# A nanobody against an SRPBCC family protein

An arginine stands out from a β-strand of the target, an SRPBCC family protein from Actinomycetes. Its long side chain offers a greasy stem and a charged, hydrogen-bonding tip. All structures and binding effects here are inferred by computation, not observed.

Target sequence: MFTLSQTSAEPVEAVWEKVSDLVGHAEGVPLQRVTSDPGPPRLGWRFTPRTAVGPLGFDDPMVVTVWEPPRRLRIEKVGRVLAGWADISLAALPEGGTRVTWQEEVVPANGALARRVRPVFDAAGKVVFGRALARILRDAG

Starting nanobody (VHH): QVQLQESGGGLVQAGGSLRLSCAVSGISGDSNAMYWYRQAPGKQRELVAIIVNEDKAIYADSAKGRFTISRDNTKNTVYLQMDNLKPEDTAVYYCNAYYGGKKYWGQGTQVTVSS

Co-folded model of the target and the binder:
Amino acid sequence: MFTLSQTSAEPVEAVWEKVSDLVGHAEGVPLQRVTSDPGPPRLGWRFTPRTAVGPLGFDDPMVVTVWEPPRRLRIEKVGRVLAGWADISLAALPEGGTRVTWQEEVVPANGALARRVRPVFDAAGKVVFGRALARILRDAG
Amino acid sequence: QVQLQESGGGLVQAGGSLRLSCAVSGISGDSNAMYWYRQAPGKQRELVAIIVNEDKAIYADSAKGRFTISRDNTKNTVYLQMDNLKPEDTAVYYCNAYYGGKKYWGQGTQVTVSS
């Protein structure tokens, strides 16, 4: 598990629109396509990013388990390749702007392998997702 | 073929309990999420509960504190225990699976709660 904490000058509702666009962010990843339930994200909403190069690929199916706009969402991985979850919370700052707290675990679904590689996944994940969150918070829209 | 069959519905007085079962066949471990939905006459189908594994259950607000979702993977069966039933719980209850990129529905089981 790793935790990110970053701030934005934008109000909570604007930051929420950026961080909660789950399909938009997933579709922006190279070699990745997304299928999802119809309609907007909500409790129980399913989406499945698939990352593939030719015939080689894997699915990363996920379920929204908390949906409390504009302040909190949580997704759980329910596939066979990757296990984990993401939990994102937003809080208004007293002077304006927003704090984003992003907690995440991403590990192999195999439990023995996960225990061996967890420190590496946590360290790499903090760097990779930290950069991604910074980019999301800088983008105009 | 993926098949879902609900059972356990019926008529019950307010305050009573029912246990719904969903027998699942044709699924071989590619998804860990099973759902219960319900549809009352003239209303849209609504989420009741989700189980993402045997240890994690998620409930819609209308079900919290009264309903319990569980499953027994040795029997390939998902359960919905419904306690302290109210007339507004009257609906057809459906089991649902997301497997192989497709959604599968059972035929539903009627729950009727009399006042």

Numbering runs sequentially along each chain, not by an antibody scheme. The arginine is target Arg46, initially touched by binder Tyr35, Asn96, Tyr98 and Lys103. Each variant makes its swaps in the binder, starting from the best design so far, and is compared with that design.

## CDR1 and the Val78 loop

The variant with Ser31His in CDR1 and Ile58Val in CDR2 ranks higher. Ser31 only grazes target Val78, whereas the longer histidine lies against target Gly79 and Arg80. Val58 keeps isoleucine's contacts with target Leu43 and Thr65. The added loop contact is a plausible cause, though neither swap is tested alone. Both carry forward.

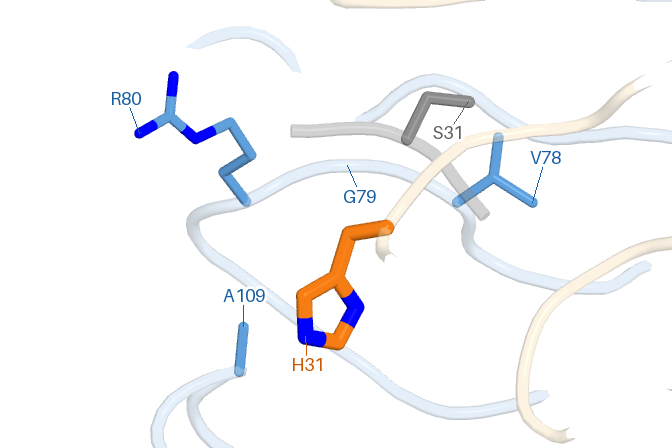
Ser31His near target Val78, Gly79 and Arg80, with the old side chain gray, the new one orange and target residues blue. Here and below, any dashes link polar atoms that lie close in one sampled model; only those that persist from model to model count as bonds in the text.

Ala33Leu in CDR1 with Gly100Glu in CDR3 ranks about the same and is not kept. Leucine presses against target Arg46, Val63 and Val78, where alanine only skims the valines. Glu100 merely brushes target Arg80, and binder His31 loses its loop contacts, perhaps cancelling any gain.

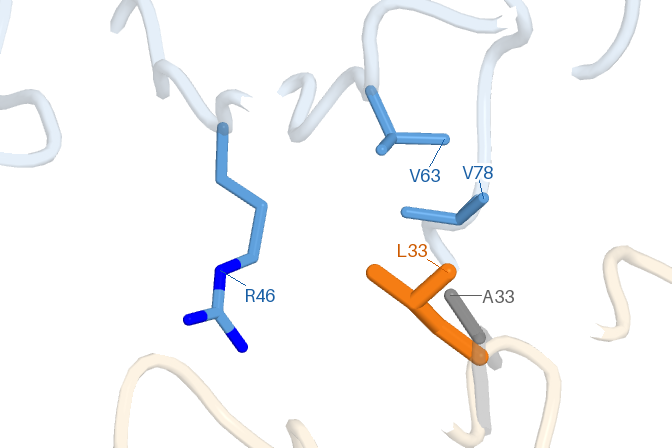
Ala33Leu beside target Arg46, Val63 and Val78.

Ala33Pro with Tyr35His, both in CDR1, ranks far lower. No reliable complex emerges. Proline may distort the backbone, and histidine may be too short to copy tyrosine's hydrogen bond to the target Gly44 backbone.

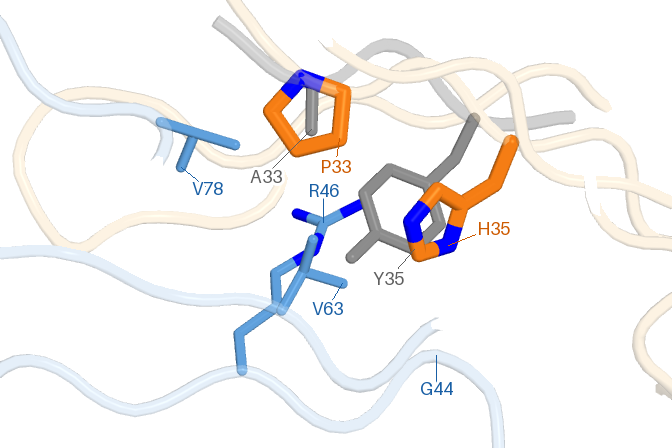
Tyr35His and Ala33Pro with target Gly44, Arg46, Val63 and Val78.

## CDR3 and the patch beside Arg46

Together, Val52Ile in CDR2 and Tyr98Trp in CDR3 are predicted to be harmless, with no gain, and are set aside. In the best design so far, Tyr98 covers target Arg46, Pro61, Val63 and Val78, and hydrogen-bonds to target Thr48 and the Phe47 backbone. Tryptophan gives up those bonds but covers the same patch plus Met62. Position 52 trades target Val78 for Val63 and Glu76.

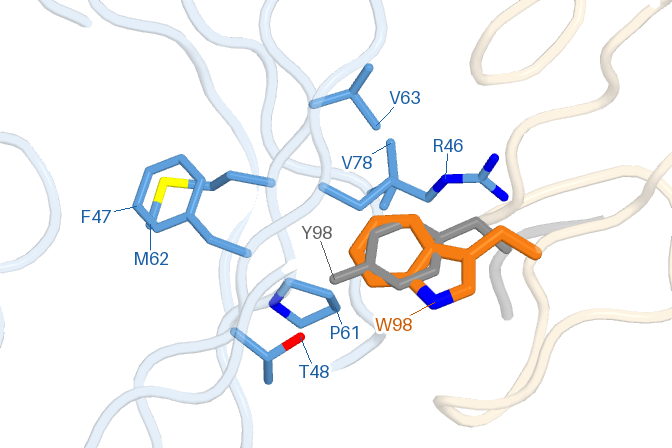
Tyr98Trp among target Arg46, Pro61, Met62, Val63 and Val78.

The variant carrying Asn32Leu in CDR1 and Tyr98Leu is predicted to bind far worse. Its placement is too uncertain to read contacts. Asn32 only grazes target Val78, so losing the broad ring at 98 is the more obvious suspect.

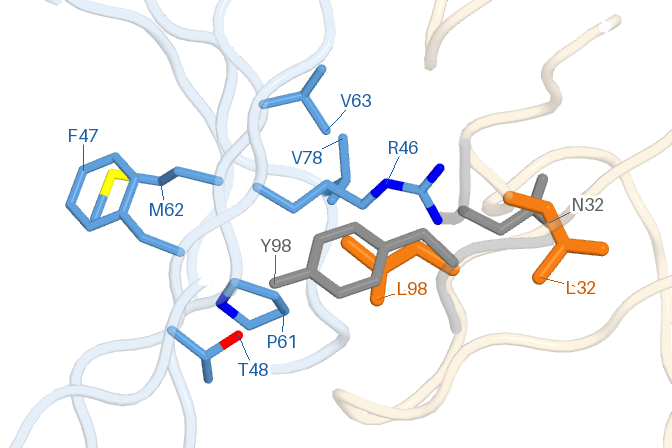
Tyr98Leu and Asn32Leu, with target Arg46, Pro61, Val63 and Val78.

Ser28Asn in CDR1 with Tyr98Asn ranks worse. Neither residue at 28 engages the target consistently. Asn98 touches and hydrogen-bonds to target Arg46 but leaves the hydrophobic patch, which a small polar group is probably ill suited to cover.

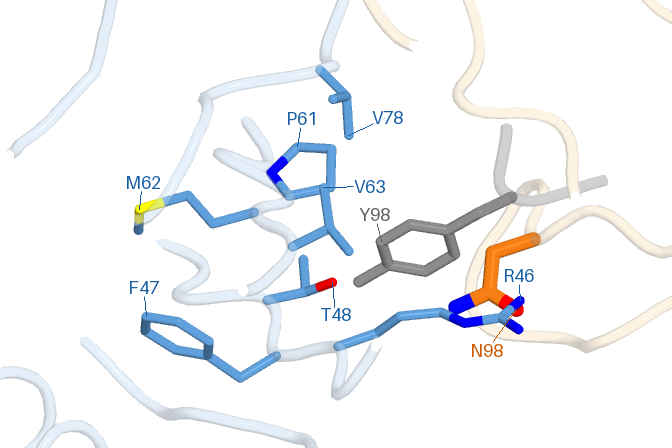
Tyr98Asn beside target Arg46, Thr48, Pro61 and Val63.

Tyr98Ile and its CDR3 neighbor Tyr99Ser are predicted to be very harmful as a pair. Isoleucine reaches only target Arg46, suggesting that hydrophobicity without breadth is insufficient. Serine loses Tyr99's hydrogen bond to target Arg80.

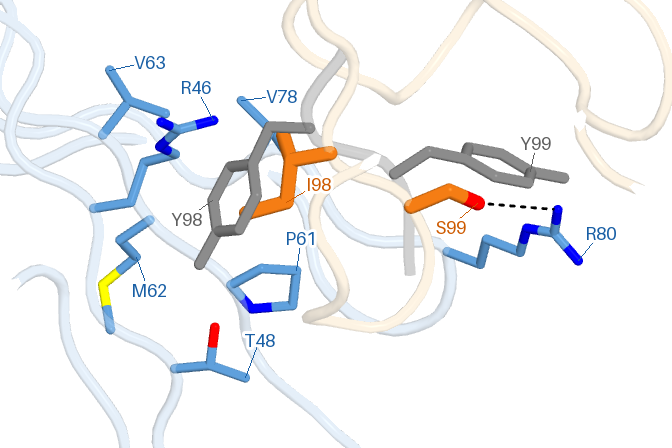
Tyr98Ile and Tyr99Ser with target Arg46, Pro61, Val63 and Arg80.

## CDR2 and the neighboring aromatics

With Val58Thr and Tyr99Phe, the design ranks far lower. The more polar threonine keeps target Leu43 but loses Thr65. Phenylalanine rests against target Arg80 without the hydroxyl needed for a hydrogen bond. Both replacements of Tyr99 thus accompany steep drops, hinting that this bond matters.

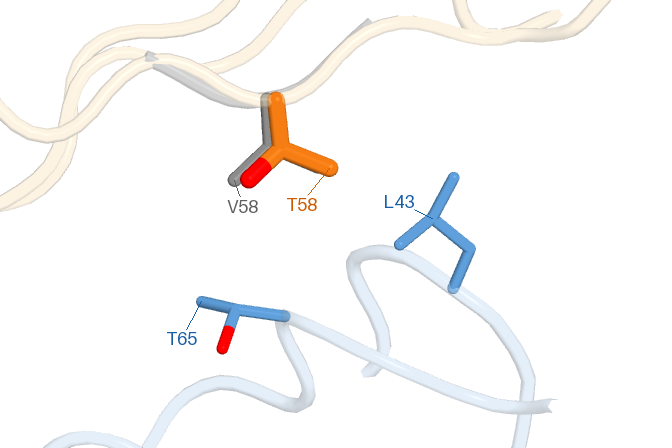
Val58Thr next to target Leu43 and Thr65.

Lys56Pro in CDR2 with Tyr98His is predicted to bind worse. Proline removes a salt bridge to target Glu76, along with a possible repulsion from Arg74. Histidine's smaller ring retains target Arg46 and Val78 but misses Pro61, Val63 and tyrosine's hydrogen bonds. Either loss could contribute.

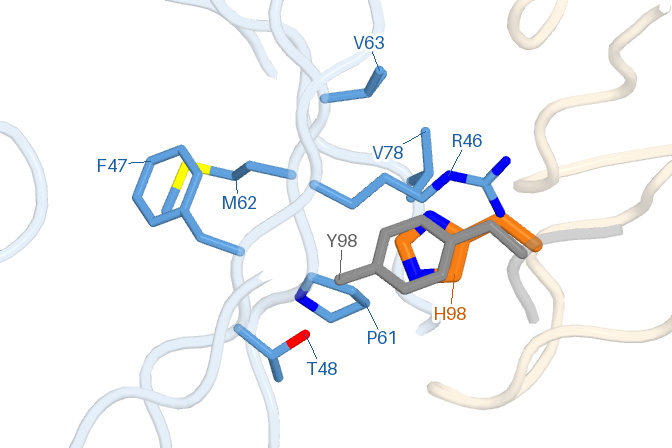
Tyr98His among target Arg46, Pro61, Val63 and Val78.

## Charges and hydrogen bonds around Arg46

Tyr98Trp with Lys103Asp, also in CDR3, ranks better. Tryptophan again spans the patch, including target Met62. Lys103 forms a salt bridge with target Asp37 but puts positive charge near Arg46, whereas aspartate pairs with Arg46 itself. Since tryptophan brought no gain alongside Val52Ile, the charge reversal is the likelier contributor, though it is not isolated. Both swaps join the best design so far.

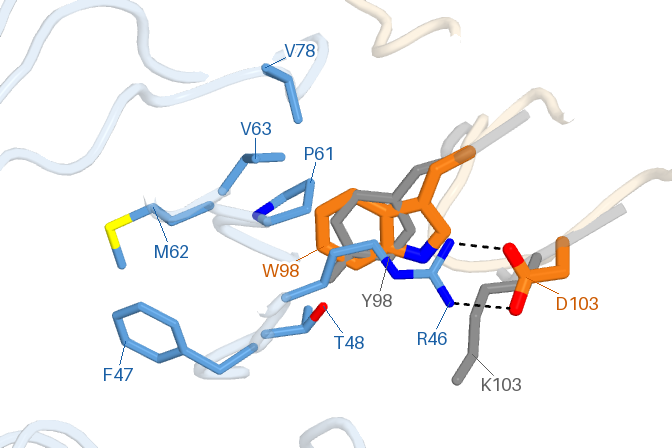
Tyr98Trp and Lys103Asp with target Arg46, Pro61, Met62 and Val63.

The pair Tyr35His and Asp103Ser is predicted to be harmful. Histidine still touches target Gly44 and Arg46 but lacks the backbone hydrogen bond, and neutral serine forfeits the Arg46 salt bridge. Binder Trp98 also slips off target Pro61 and Met62.

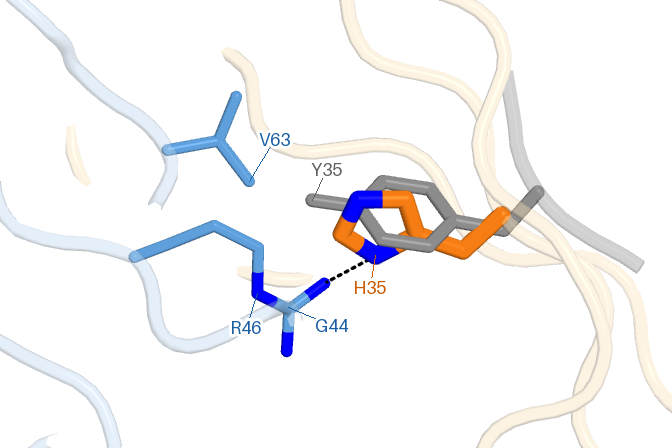
Tyr35His beside target Gly44, Arg46 and Val63.

His31Tyr with Ala33Met leaves the ranking essentially unchanged and is not adopted. Methionine reaches target Arg46, Val63 and Val78, but Tyr31 keeps none of histidine's contacts with Gly79 and Arg80. Again, a gain at 33 seems offset at 31.

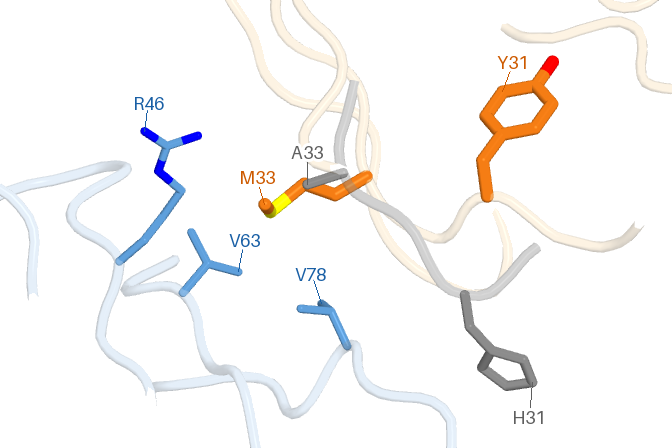
His31Tyr and Ala33Met near target Arg46, Val63 and Val78.

Val52His plus Asp103Trp ranks far worse. The complex cannot be modelled with confidence. The swaps remove the Arg46 salt bridge and put a polar ring where valine meets target Glu76 and Val78, so lost attraction or crowding might be responsible.

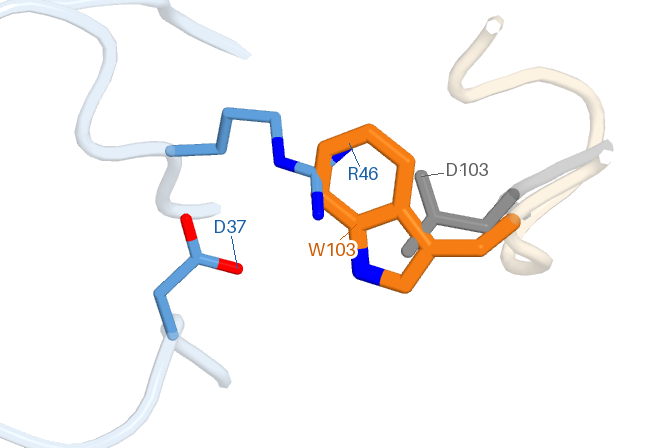
Asp103Trp with target Asp37 and Arg46, the variant laid onto the earlier pose.

Tyr35Trp with Asn96Thr in CDR3 ranks lower. Both hydrogen bonds survive, from 35 to the target Gly44 backbone and from 96 to target Arg46. However, Trp35 now leans on target Val63, while binder Trp98 loses Val63 and Met62. The two large rings may compete for space.

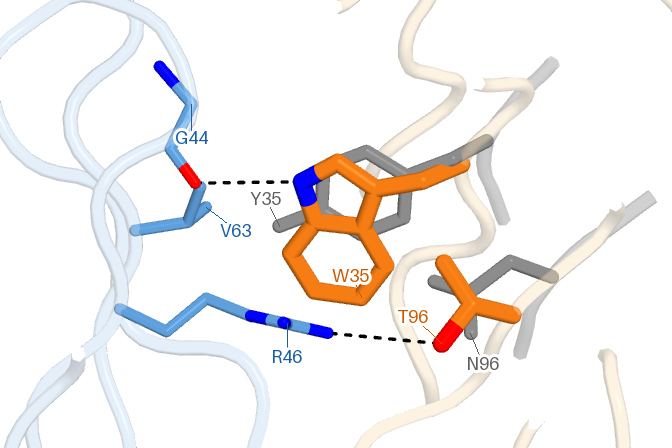
Tyr35Trp and Asn96Thr around target Gly44, Arg46 and Val63.

## The rim of the site

Gly29Asp in CDR1 with Gly101Leu in CDR3 is predicted to bind better. Neither glycine has a lasting target contact. Aspartate forms a salt bridge with target Arg80, and leucine settles against target Thr48, Asp59 and Pro61. Both additions plausibly help, even as binder Lys56 loses its salt bridge to target Glu76. Both carry forward.

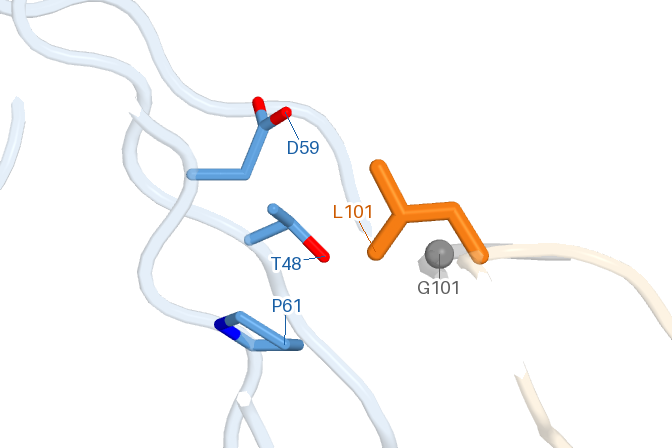
Gly101Leu beside target Thr48, Asp59 and Pro61.

For Ala33Leu with Met34Ala in CDR1, the ranking holds level, and neither is kept. Leucine adds contact with target Arg46 and Val63, while position 34 stays out of the interface. Binder His31 once more loses target Gly79 and Arg80, suggesting another even trade.

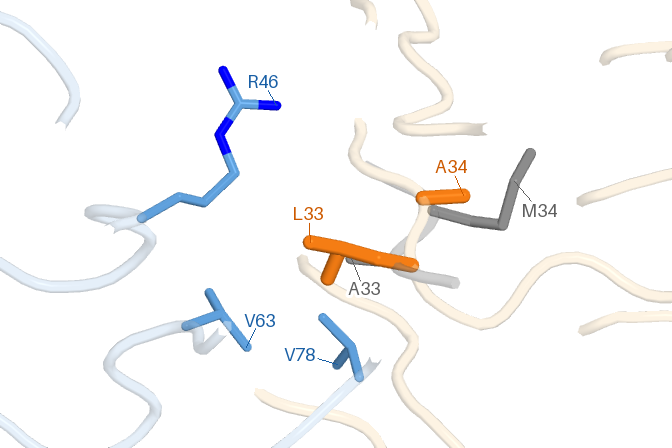
Ala33Leu and Met34Ala with target Arg46, Val63 and Val78.

Asn53Thr in CDR2 with Lys102Arg in CDR3 ranks worse. Asn53 hydrogen-bonds to the target Lys77 backbone and touches Val78, and the shorter, branched threonine does neither. Position 102 makes no regular contact either way, so suspicion falls on 53. Binder His31 and Tyr35 also lose their bonds to the target backbone.

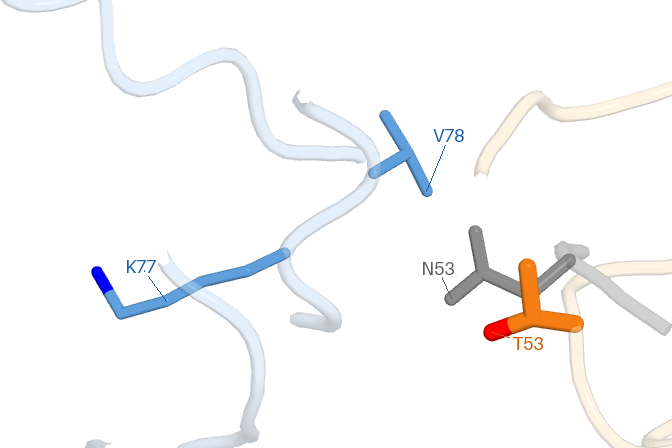
Asn53Thr near target Lys77 and Val78.

Tyr35Arg with Val52Thr is predicted to bind far worse. No dependable pose is found. A positive charge replacing the ring beside target Arg46 could be repelled, although making position 52 polar next to target Glu76 may also contribute.

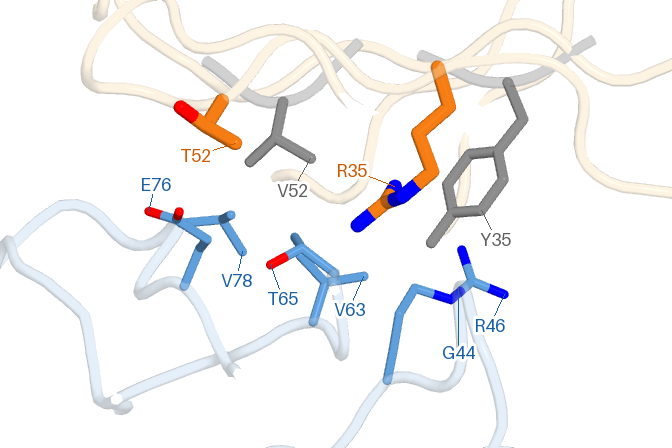
Tyr35Arg and Val52Thr with target Gly44, Arg46, Val63 and Glu76.

## The whole interface

The best design overall carries Gly29Asp, Ser31His, Ile58Val, Tyr98Trp, Gly101Leu and Lys103Asp. It ranks far higher than the start, and its interface is predicted with confidence.

Final sequence: QVQLQESGGGLVQAGGSLRLSCAVSGISDDHNAMYWYRQAPGKQRELVAIIVNEDKAVYADSAKGRFTISRDNTKNTVYLQMDNLKPEDTAVYYCNAWYGLKDYWGQGTQVTVSS

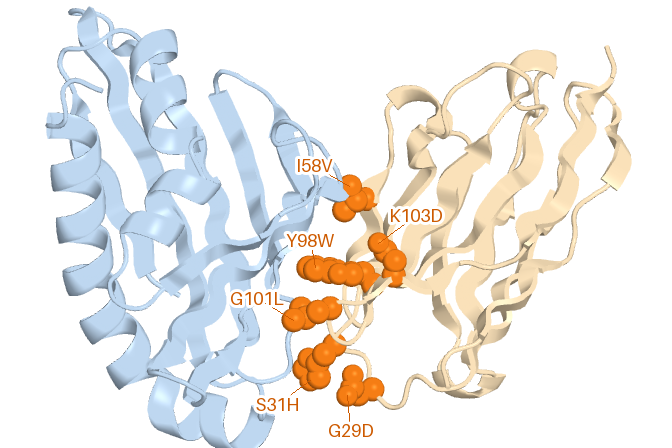
The final complex, with the target pale blue, the binder pale orange and side chains that differ from the start as orange spheres.

Because the swaps come in pairs, individual preferences remain inferences. At the center, the predictions favor a large aromatic, tryptophan or tyrosine, at binder position 98 over target Arg46, Pro61, Val63 and Val78. They also favor binder Tyr35 bonded to the target Gly44 backbone, and aspartates at 103 and 29 opposite target Arg46 and Arg80.

Along the target's Lys77 to Arg80 stretch, they favor the hydrogen bonds of binder His31, Asn53 and Tyr99. Hydrophobic side chains suit the edges: binder Leu101 by target Pro61, Leu47 and Val58 by target Leu43, and Val52 by target Glu76.

The predictions argue against smaller or nonaromatic residues at 98, replacing Tyr35, losing the Tyr99 hydroxyl, polar residues at 52 and positive charge near target Arg46. Leucine or methionine at 33 adds contact without predicted benefit, so new contacts seem most useful when the existing interface stays largely intact.